User: How does this minibinder sit on its target, a Shewanella protein containing the N-terminal domain of the thiol:disulfide interchange protein DsbD?

Target: MRLLFIISCLMVSVFAQAQTQKEFLSVQQAFPYSQSVAGNELIISFDTAPGYYLYQKRLTFKSASPELTLGEPIFSVTAQQKQDPYFGQVGVFRKPLTVRVPFEGTGKAKVRFQGCADDGLCYMPQTKSVALQTL

Starting design: WIWFILFFFFFFFQIQRRRRRIEELLRQSKRLMRELERLEREEETEETPPKIKQLEQRMSQIQEELLKEQRKLRKAVKIFFFFFFFFFFWIW

Backbone model:
């Protein structure tokens, strides 16, 4: 009787914990990244998972080569406003996002982004390199 | 008999330890994120790239460890319930 009661209590406790357990996605699963080049535009896509968001101000595009010039990025969606515990009132992208970045010249571009889960886990900033060549 | 009970208790303790570890890693992540925000607010007049890079490396380490602990916790929970079905079947 006592052993069955103890085992039952342990099972109920683990079962209740499993019902409330939140698992965080890897950065690759939370913010699927893809890049392509069409003409003189660098096209960056983020298929952000539900319950995750990207910071608008943390999404940057820089040239790593003196011969490469990047233009102003064009976003497919408007950032939503969020009260963030770390940065205050900031713009975030919660939906799939496509960014087009015009470029001229030849060299490497660096794409940097950072995002968080709604549950408070913030992922490390990611930096991706892409080689660009003007036609 | 007693081995089954020790095994249930062992895995229950491992599950609780993994959960506490995950909670600590989340707290560490929050502290690092607050520190990163503070450094970025301290102005561009002071180039602090080494401190920012160091924080990013620590955030990466914490994220990787948290994902590892989640996998370990998931495995421990699966083993715990698998052993329960074995024990329950053995009683029947």
């Amino acid at each position: 009787m006592r052993l069955l009661f103890i085992i039952s209590c342990l099972m109920v406790s683990v079962f209740a914990q499993a019902q409330t357990q939140k698992e965080f996605l890897s950065v690759q699963q939370a913010f699927p990244y893809s890049q392509s080049v069409a003409g003189n535009e660098l096209i960056i896509s983020f298929d952000t998972a539900p319950g995750y968001y990207l910071y608008q101000k943390r999404l940057t595009f820089k040239s790593a080569s003196p011969e490469l010039t990047l233009g102003e990025p064009i976003f497919s969606v408007t950032a939503q406003q969020k009260q963030d515990p770390y940065f205050g009132q900031v713009g975030v992208f919660r939906k799939p996002l496509t960014v087009r970045v015009p470029f001229e010249g030849t060299g490497k571009a660096k794409v940097r982004f950072q995002g968080c889960a709604d549950d408070g886990l913030c992922y490390m900033p990611q930096t991706k390199s892409v080689a660009l060549q003007t036609l | 008999w007693i081995w089954f009970i020790l095994f249930f208790f062992f895995f229950f303790f491992q599950i609780q330890r993994r959960r506490r570890r995950i909670e600590e890693l989340l707290r560490q992540s929050k502290r690092l994120m607050r520190e990163l925000e503070r450094l970025e607010r301290e102005e561009e007049t002071e180039e602090t790239p080494p401190k920012i890079k160091q924080l990013e490396q620590r955030m990466s380490q914490i994220q990787e460890e948290l994902l590892k602990e989640q996998r370990k916790l998931r495995k421990a929970v699966k083993i715990f319930f698998f052993f329960f079905f074995f024990f329950f079947f053995w009683i029947w």

Model: Its two helices lay their phenylalanine-rich ends along the target's N-terminal helix. Their middles cover target Phe24, Tyr86, Phe87 and the loop around Cys122, with salt bridges to target Glu23, Arg58 and Arg112. All structures and outcomes here come from computational prediction, not from an assay. Each mutant is compared with the template, the best design so far.

User: What happens with p.Phe13Ala, p.Ile15Val and p.Arg19Asn in the binder?

Model: Predicted binding is weaker. In the template, binder Ile15 rests on target Val14, Arg19 touches target Gln17 and hydrogen-bonds to Gln21, and Phe13 has no lasting partner. Shorter side chains may lose that reach, but the mutant cannot be placed reliably, so the cause is unclear.

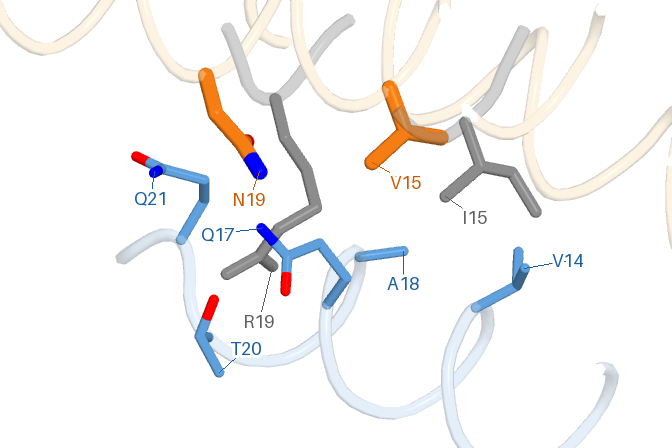
Binder p.Arg19Asn and p.Ile15Val near target Val14, Gln17 and Gln21, with old side chains gray, new ones orange and target residues blue. Each close-up shows one of several predicted models, with close polar atoms joined by dashes; only those that persist from model to model count as bonds in the text.

User: And p.Phe81Asp, in the second helix?

Model: It is predicted to be tolerated. Binder Phe81 lies against target Met11, Val14 and Phe15. Aspartate keeps the Phe15 contact and adds a hydrogen bond to target Gln19, perhaps offsetting the lost hydrophobic packing. The template stays.

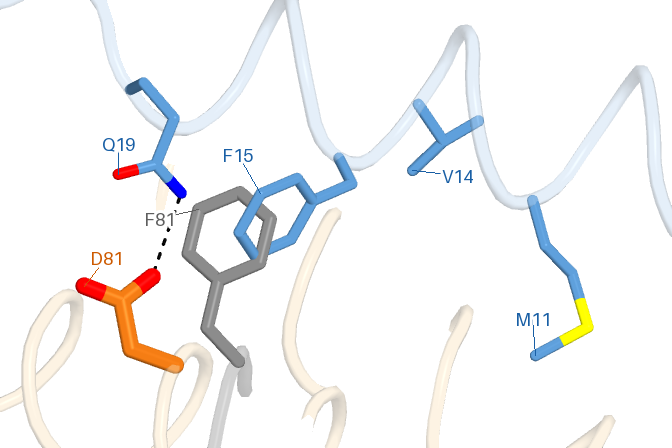
Binder p.Phe81Asp with target Met11, Val14, Phe15 and Gln19.

User: What about p.Arg19Lys, p.Ser60His and p.Gln70Met?

Model: This mutant is predicted to bind more weakly, and its placement is uncertain. Binder Arg19 normally bonds to target Gln21, Ser60 grazes target Met124, and Gln70 hydrogen-bonds to the backbone of target Phe24. Methionine cannot replace that last bond, a plausible cost, though any of the substitutions could contribute.

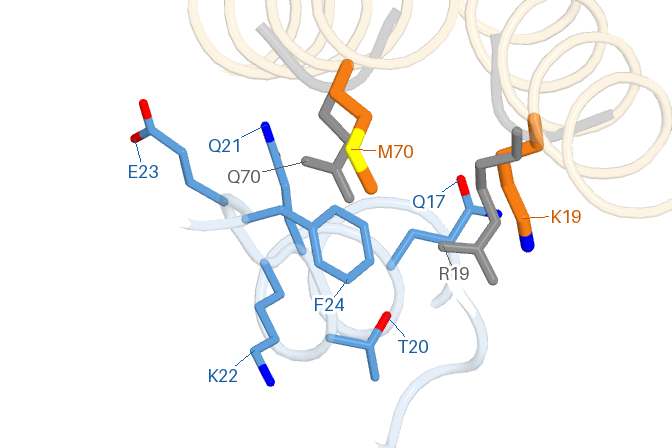
Binder p.Gln70Met and p.Arg19Lys with target Gln21, Glu23 and Phe24.

User: How does p.Ser29Asn fare?

Model: Predicted binding is much stronger, and this becomes the template. Binder Ser29, in the first helix, only brushes target Leu121 and Cys122. Asparagine sits against both and hydrogen-bonds to the Cys122 backbone, so its longer amide probably anchors the helix to this loop. Nearby, binder Lys30 gains contact with target Tyr86, Met33 with target Gln114, and Leu36 with target Pro125.

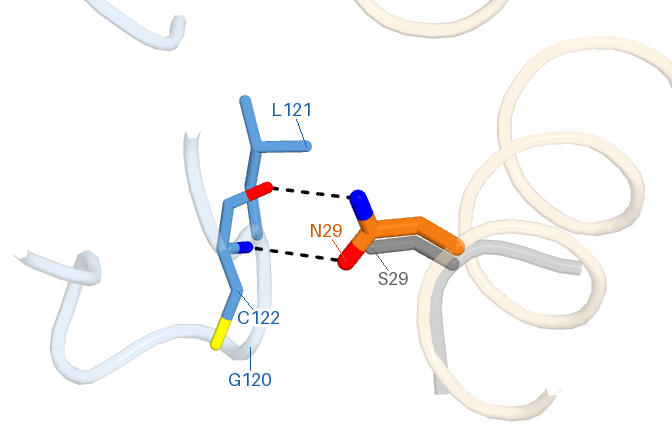
Binder p.Ser29Asn with target Gly120, Leu121 and Cys122.

User: What does p.Met59Arg do?

Model: It is predicted to be severely damaging. Binder Met59, in the second helix, nestles against target Met124, whereas the mutant has no trustworthy binding position. A charged guanidinium group probably suits this nonpolar contact poorly.

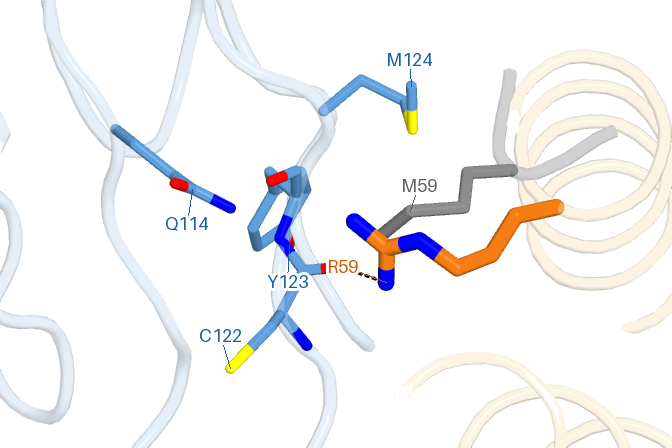
Binder p.Met59Arg with target Cys122, Tyr123 and Met124.

User: And p.Glu37Pro?

Model: Predicted binding is about unchanged, so the template stays. Proline meets target Phe87 as glutamate does, suggesting the charge is dispensable. Binder Leu36 loses contact with target Pro125, but there is little net cost, despite proline's tendency to disturb helices.

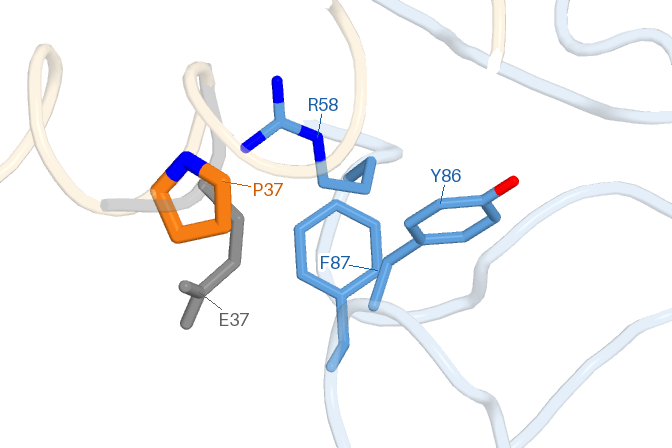
Binder p.Glu37Pro with target Arg58, Tyr86 and Phe87.

User: How about p.Glu37Val, p.Gln63Glu and p.Leu73Ile?

Model: Together they are predicted to be advantageous, and all three enter the template. Binder Val37 keeps the contact with target Phe87, now with a nonpolar side chain. Glu63 retains target Tyr123 and also reaches Val27, accepting a hydrogen bond from its backbone. Ile73 gives up leucine's contact with target Gln21 and only skims Gln19. The new bond may help, but no substitution can be credited separately.

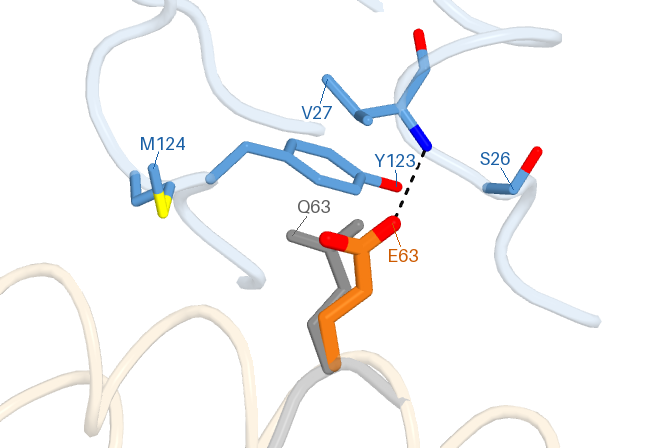
Binder p.Gln63Glu with target Val27, Tyr123 and Met124.

User: What follows from p.Phe12Val, p.Glu40Asp and p.Gln70Lys?

Model: The mutant is predicted to bind far worse. Binder Lys70 still touches target Glu23 but loses glutamine's packing and backbone hydrogen bond with target Phe24. Binder Val12 scarcely reaches target Val14, where phenylalanine sits snugly, while Asp40 preserves the salt bridge to target Arg58. Losing the Phe24 bond is a plausible cause, though it is not isolated.

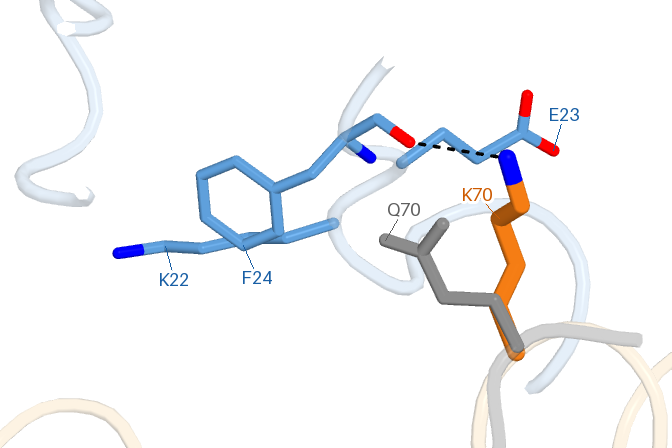
Binder p.Gln70Lys with target Lys22, Glu23 and Phe24.

User: And p.Gln16Met, p.Arg34Glu and p.Glu56Met?

Model: These are predicted to be tolerated, leaving the template as it is. Binder position 16 remains marginal beside target Ala18, and position 34 touches target Tyr86 with either charge. Met56 loses the salt bridge to target Arg112 but still lies on Met124 and Pro125, which may be what matters.

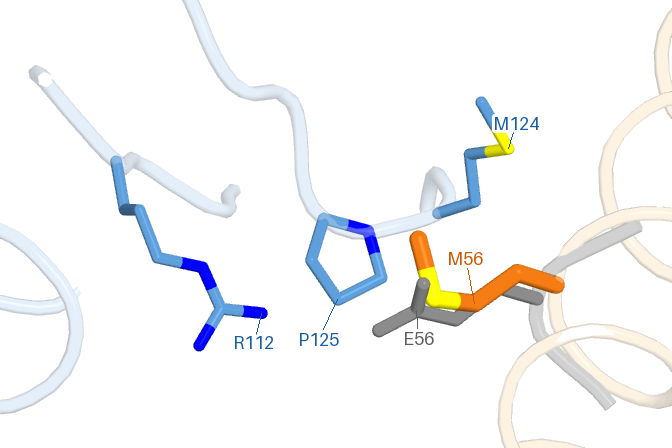
Binder p.Glu56Met with target Arg112, Met124 and Pro125.

User: What about p.Arg19Gln, p.Glu56Lys and p.Leu66Ile?

Model: Predicted binding hardly changes. Binder Gln19 keeps arginine's hydrogen bonds to target Gln21 and the Ala18 backbone, and Ile66 covers target Phe24 and Leu121 as leucine does. Lys56 loses the bridge to target Arg112 yet retains Met124 and Pro125, so even reversed charge seems acceptable. Nothing is carried forward.

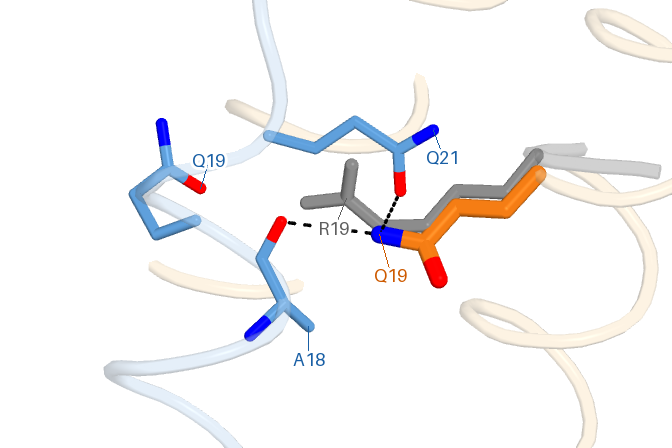
Binder p.Arg19Gln with target Ala18, Gln19 and Gln21.

User: How do p.Arg19Met, p.Leu26Phe and p.Arg34Ile fare?

Model: The combination is predicted to bind worse. Binder Met19 touches target Gln17 and Gln21 without arginine's hydrogen bonds. Phe26 still meets target Phe24 and Leu121, and Ile34 target Tyr86, but the binder shifts and its Asn29 loses packing against target Cys122. Either the missing bonds or the bulkier ring might be responsible.

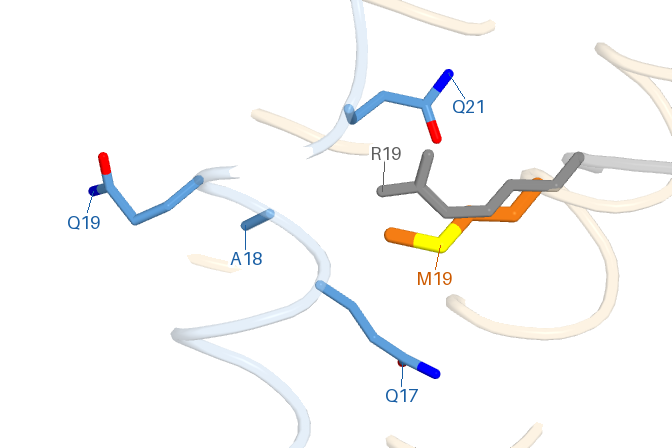
Binder p.Arg19Met with target Gln17, Ala18 and Gln21.

User: And p.Phe88Gln, near the binder's C-terminus?

Model: It is predicted to be tolerated. Phenylalanine has no lasting partner here, and glutamine adds a hydrogen bond to target Ser8. That peripheral bond apparently adds little, so the template stays.

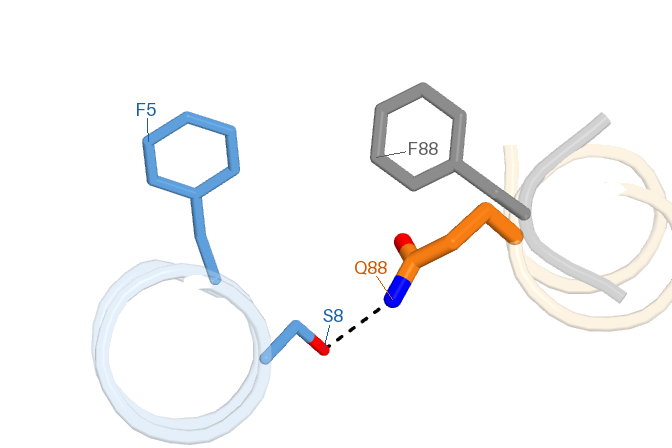
Binder p.Phe88Gln with target Phe5 and Ser8.

User: What does p.Glu56Met do by itself?

Model: Predicted binding stays about level, as does the template. Methionine keeps the packing on target Met124 and Pro125 without glutamate's salt bridge to Arg112. With no other substitution to compensate, the bridge looks dispensable.

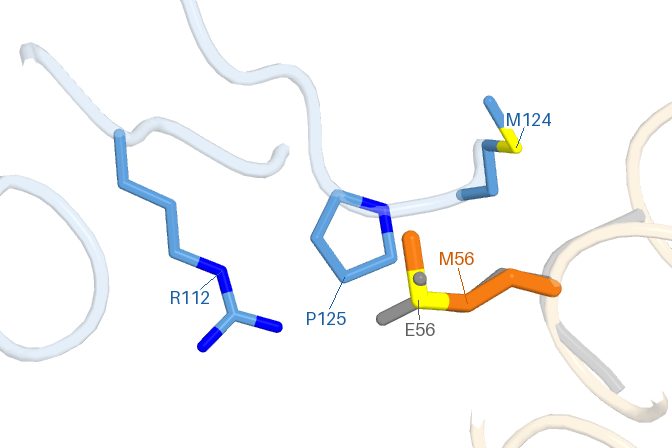
Binder p.Glu56Met beside target Arg112, Met124 and Pro125.

User: How about p.Phe88Met?

Model: The mutant is predicted to bind about as well, and is not adopted. Methionine just brushes target Phe5 from a previously idle position. Binder Phe12 loses contact with target Val14 at no evident cost.

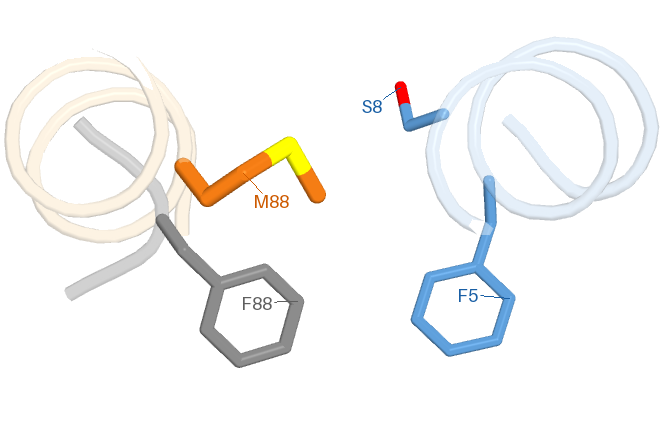
Binder p.Phe88Met with target Phe5 and Ser8.

User: And p.Phe8Val, p.Glu44Arg and p.Ser60Gln?

Model: They are predicted to be neutral, so the template holds. Binder Val8 loses the ring's contact with target Phe15 and only grazes Met11, suggesting that this packing is secondary. Position 44, in the binder's loop, stays clear of the target, while Gln60 touches target Met124 as serine does.

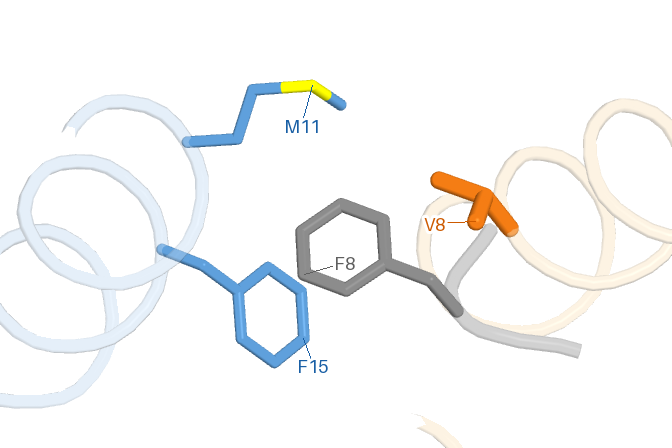
Binder p.Phe8Val with target Met11 and Phe15.

User: What happens with p.Asn29Leu, p.Leu36Phe and p.Phe88Leu?

Model: Predicted binding is much weaker. Binder Leu29 keeps target Leu121 but loses both packing and the backbone hydrogen bond with Cys122. Phe36 still meets target Pro125, and position 88 remains without a partner. Given the gain from p.Ser29Asn alone, losing the amide is the likeliest explanation, although the larger Phe36 could contribute.

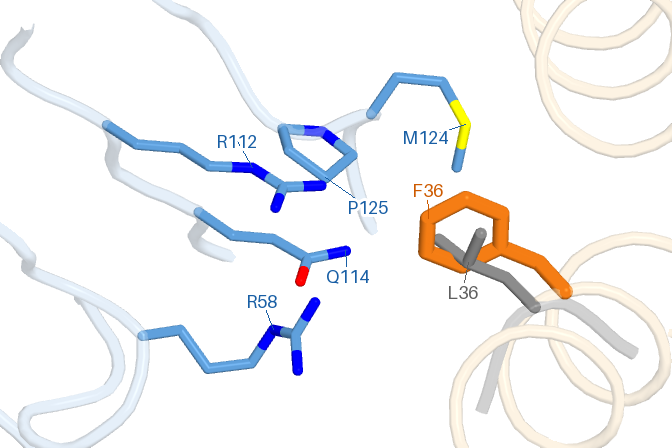
Binder p.Leu36Phe with target Arg58, Gln114 and Pro125.

User: And p.Ile91Leu?

Model: Predicted binding is essentially the same. Neither side chain, at the tip of the binder's second helix, steadily contacts the target. The template is kept.

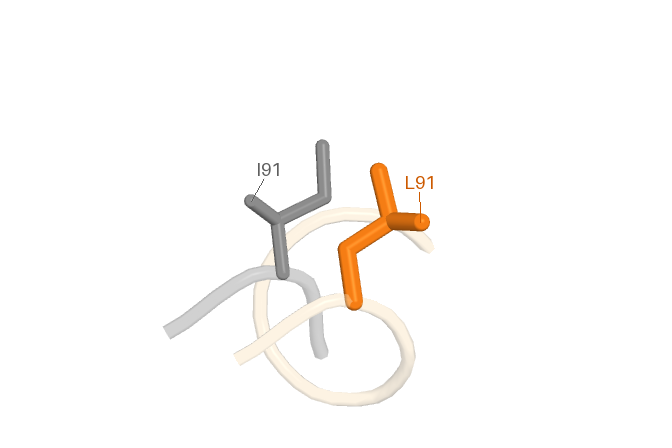
Binder p.Ile91Leu, with no target residue close enough to draw.

User: What about p.Glu40Ile, p.Glu56Met and p.Leu67Val?

Model: These are predicted to be tolerated, and the template stands. Binder Ile40 rests against target Arg58 instead of forming a salt bridge, Met56 again drops the bridge to target Arg112, and Val67 loosens the contact with target Ser26. Binder Arg19 also loses its bond to target Gln21. None of these interactions appears essential.

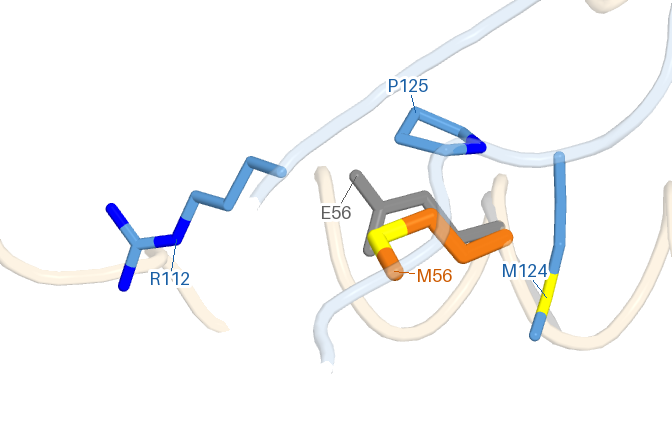
Binder p.Glu56Met next to target Arg112, Met124 and Pro125.

User: Which design comes out best?

Model: The one carrying p.Ser29Asn, p.Glu37Val, p.Gln63Glu and p.Leu73Ile. It is predicted to bind far more tightly than the start, with a confidently modelled interface.

Final design: WIWFILFFFFFFFQIQRRRRRIEELLRQNKRLMRELVRLEREEETEETPPKIKQLEQRMSQIEEELLKEQRKIRKAVKIFFFFFFFFFFWIW

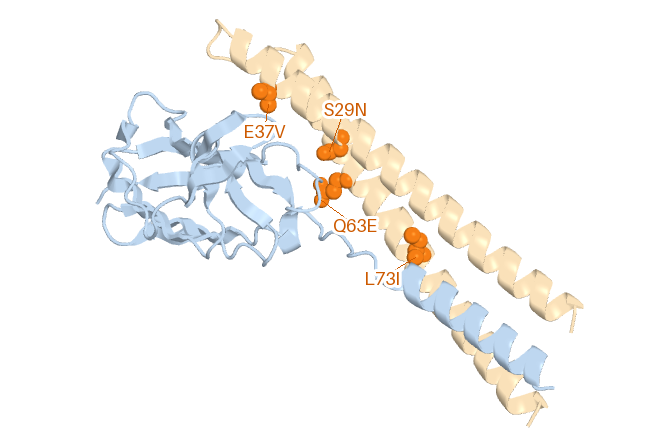
The final complex, with the target pale blue, the binder pale orange and side chains that differ from the start as orange spheres.

User: What does this target want from a binder?

Model: The predictions favor hydrogen bonds to its exposed backbone, surrounded by nonpolar packing. The clearest evidence supports asparagine at binder position 29, bonding to target Cys122, and methionine at 59, against target Met124. Less direct evidence, from combined substitutions, favors binder Gln70 bonding to target Phe24, Glu63 to target Val27, and arginine or glutamine at 19 to target Ala18.

Around these, the model places binder Leu26 and Leu66 on target Phe24 and Leu121, and binder Met33 and Val37 on target Phe87. The salt bridges from binder positions 40 and 56 seem optional, and positions 81, 88 and 91 accept change.

The predictions argue against arginine at binder position 59 and, more tentatively, against removing the amides at 29 and 70 or the hydrogen-bonding side chain at 19.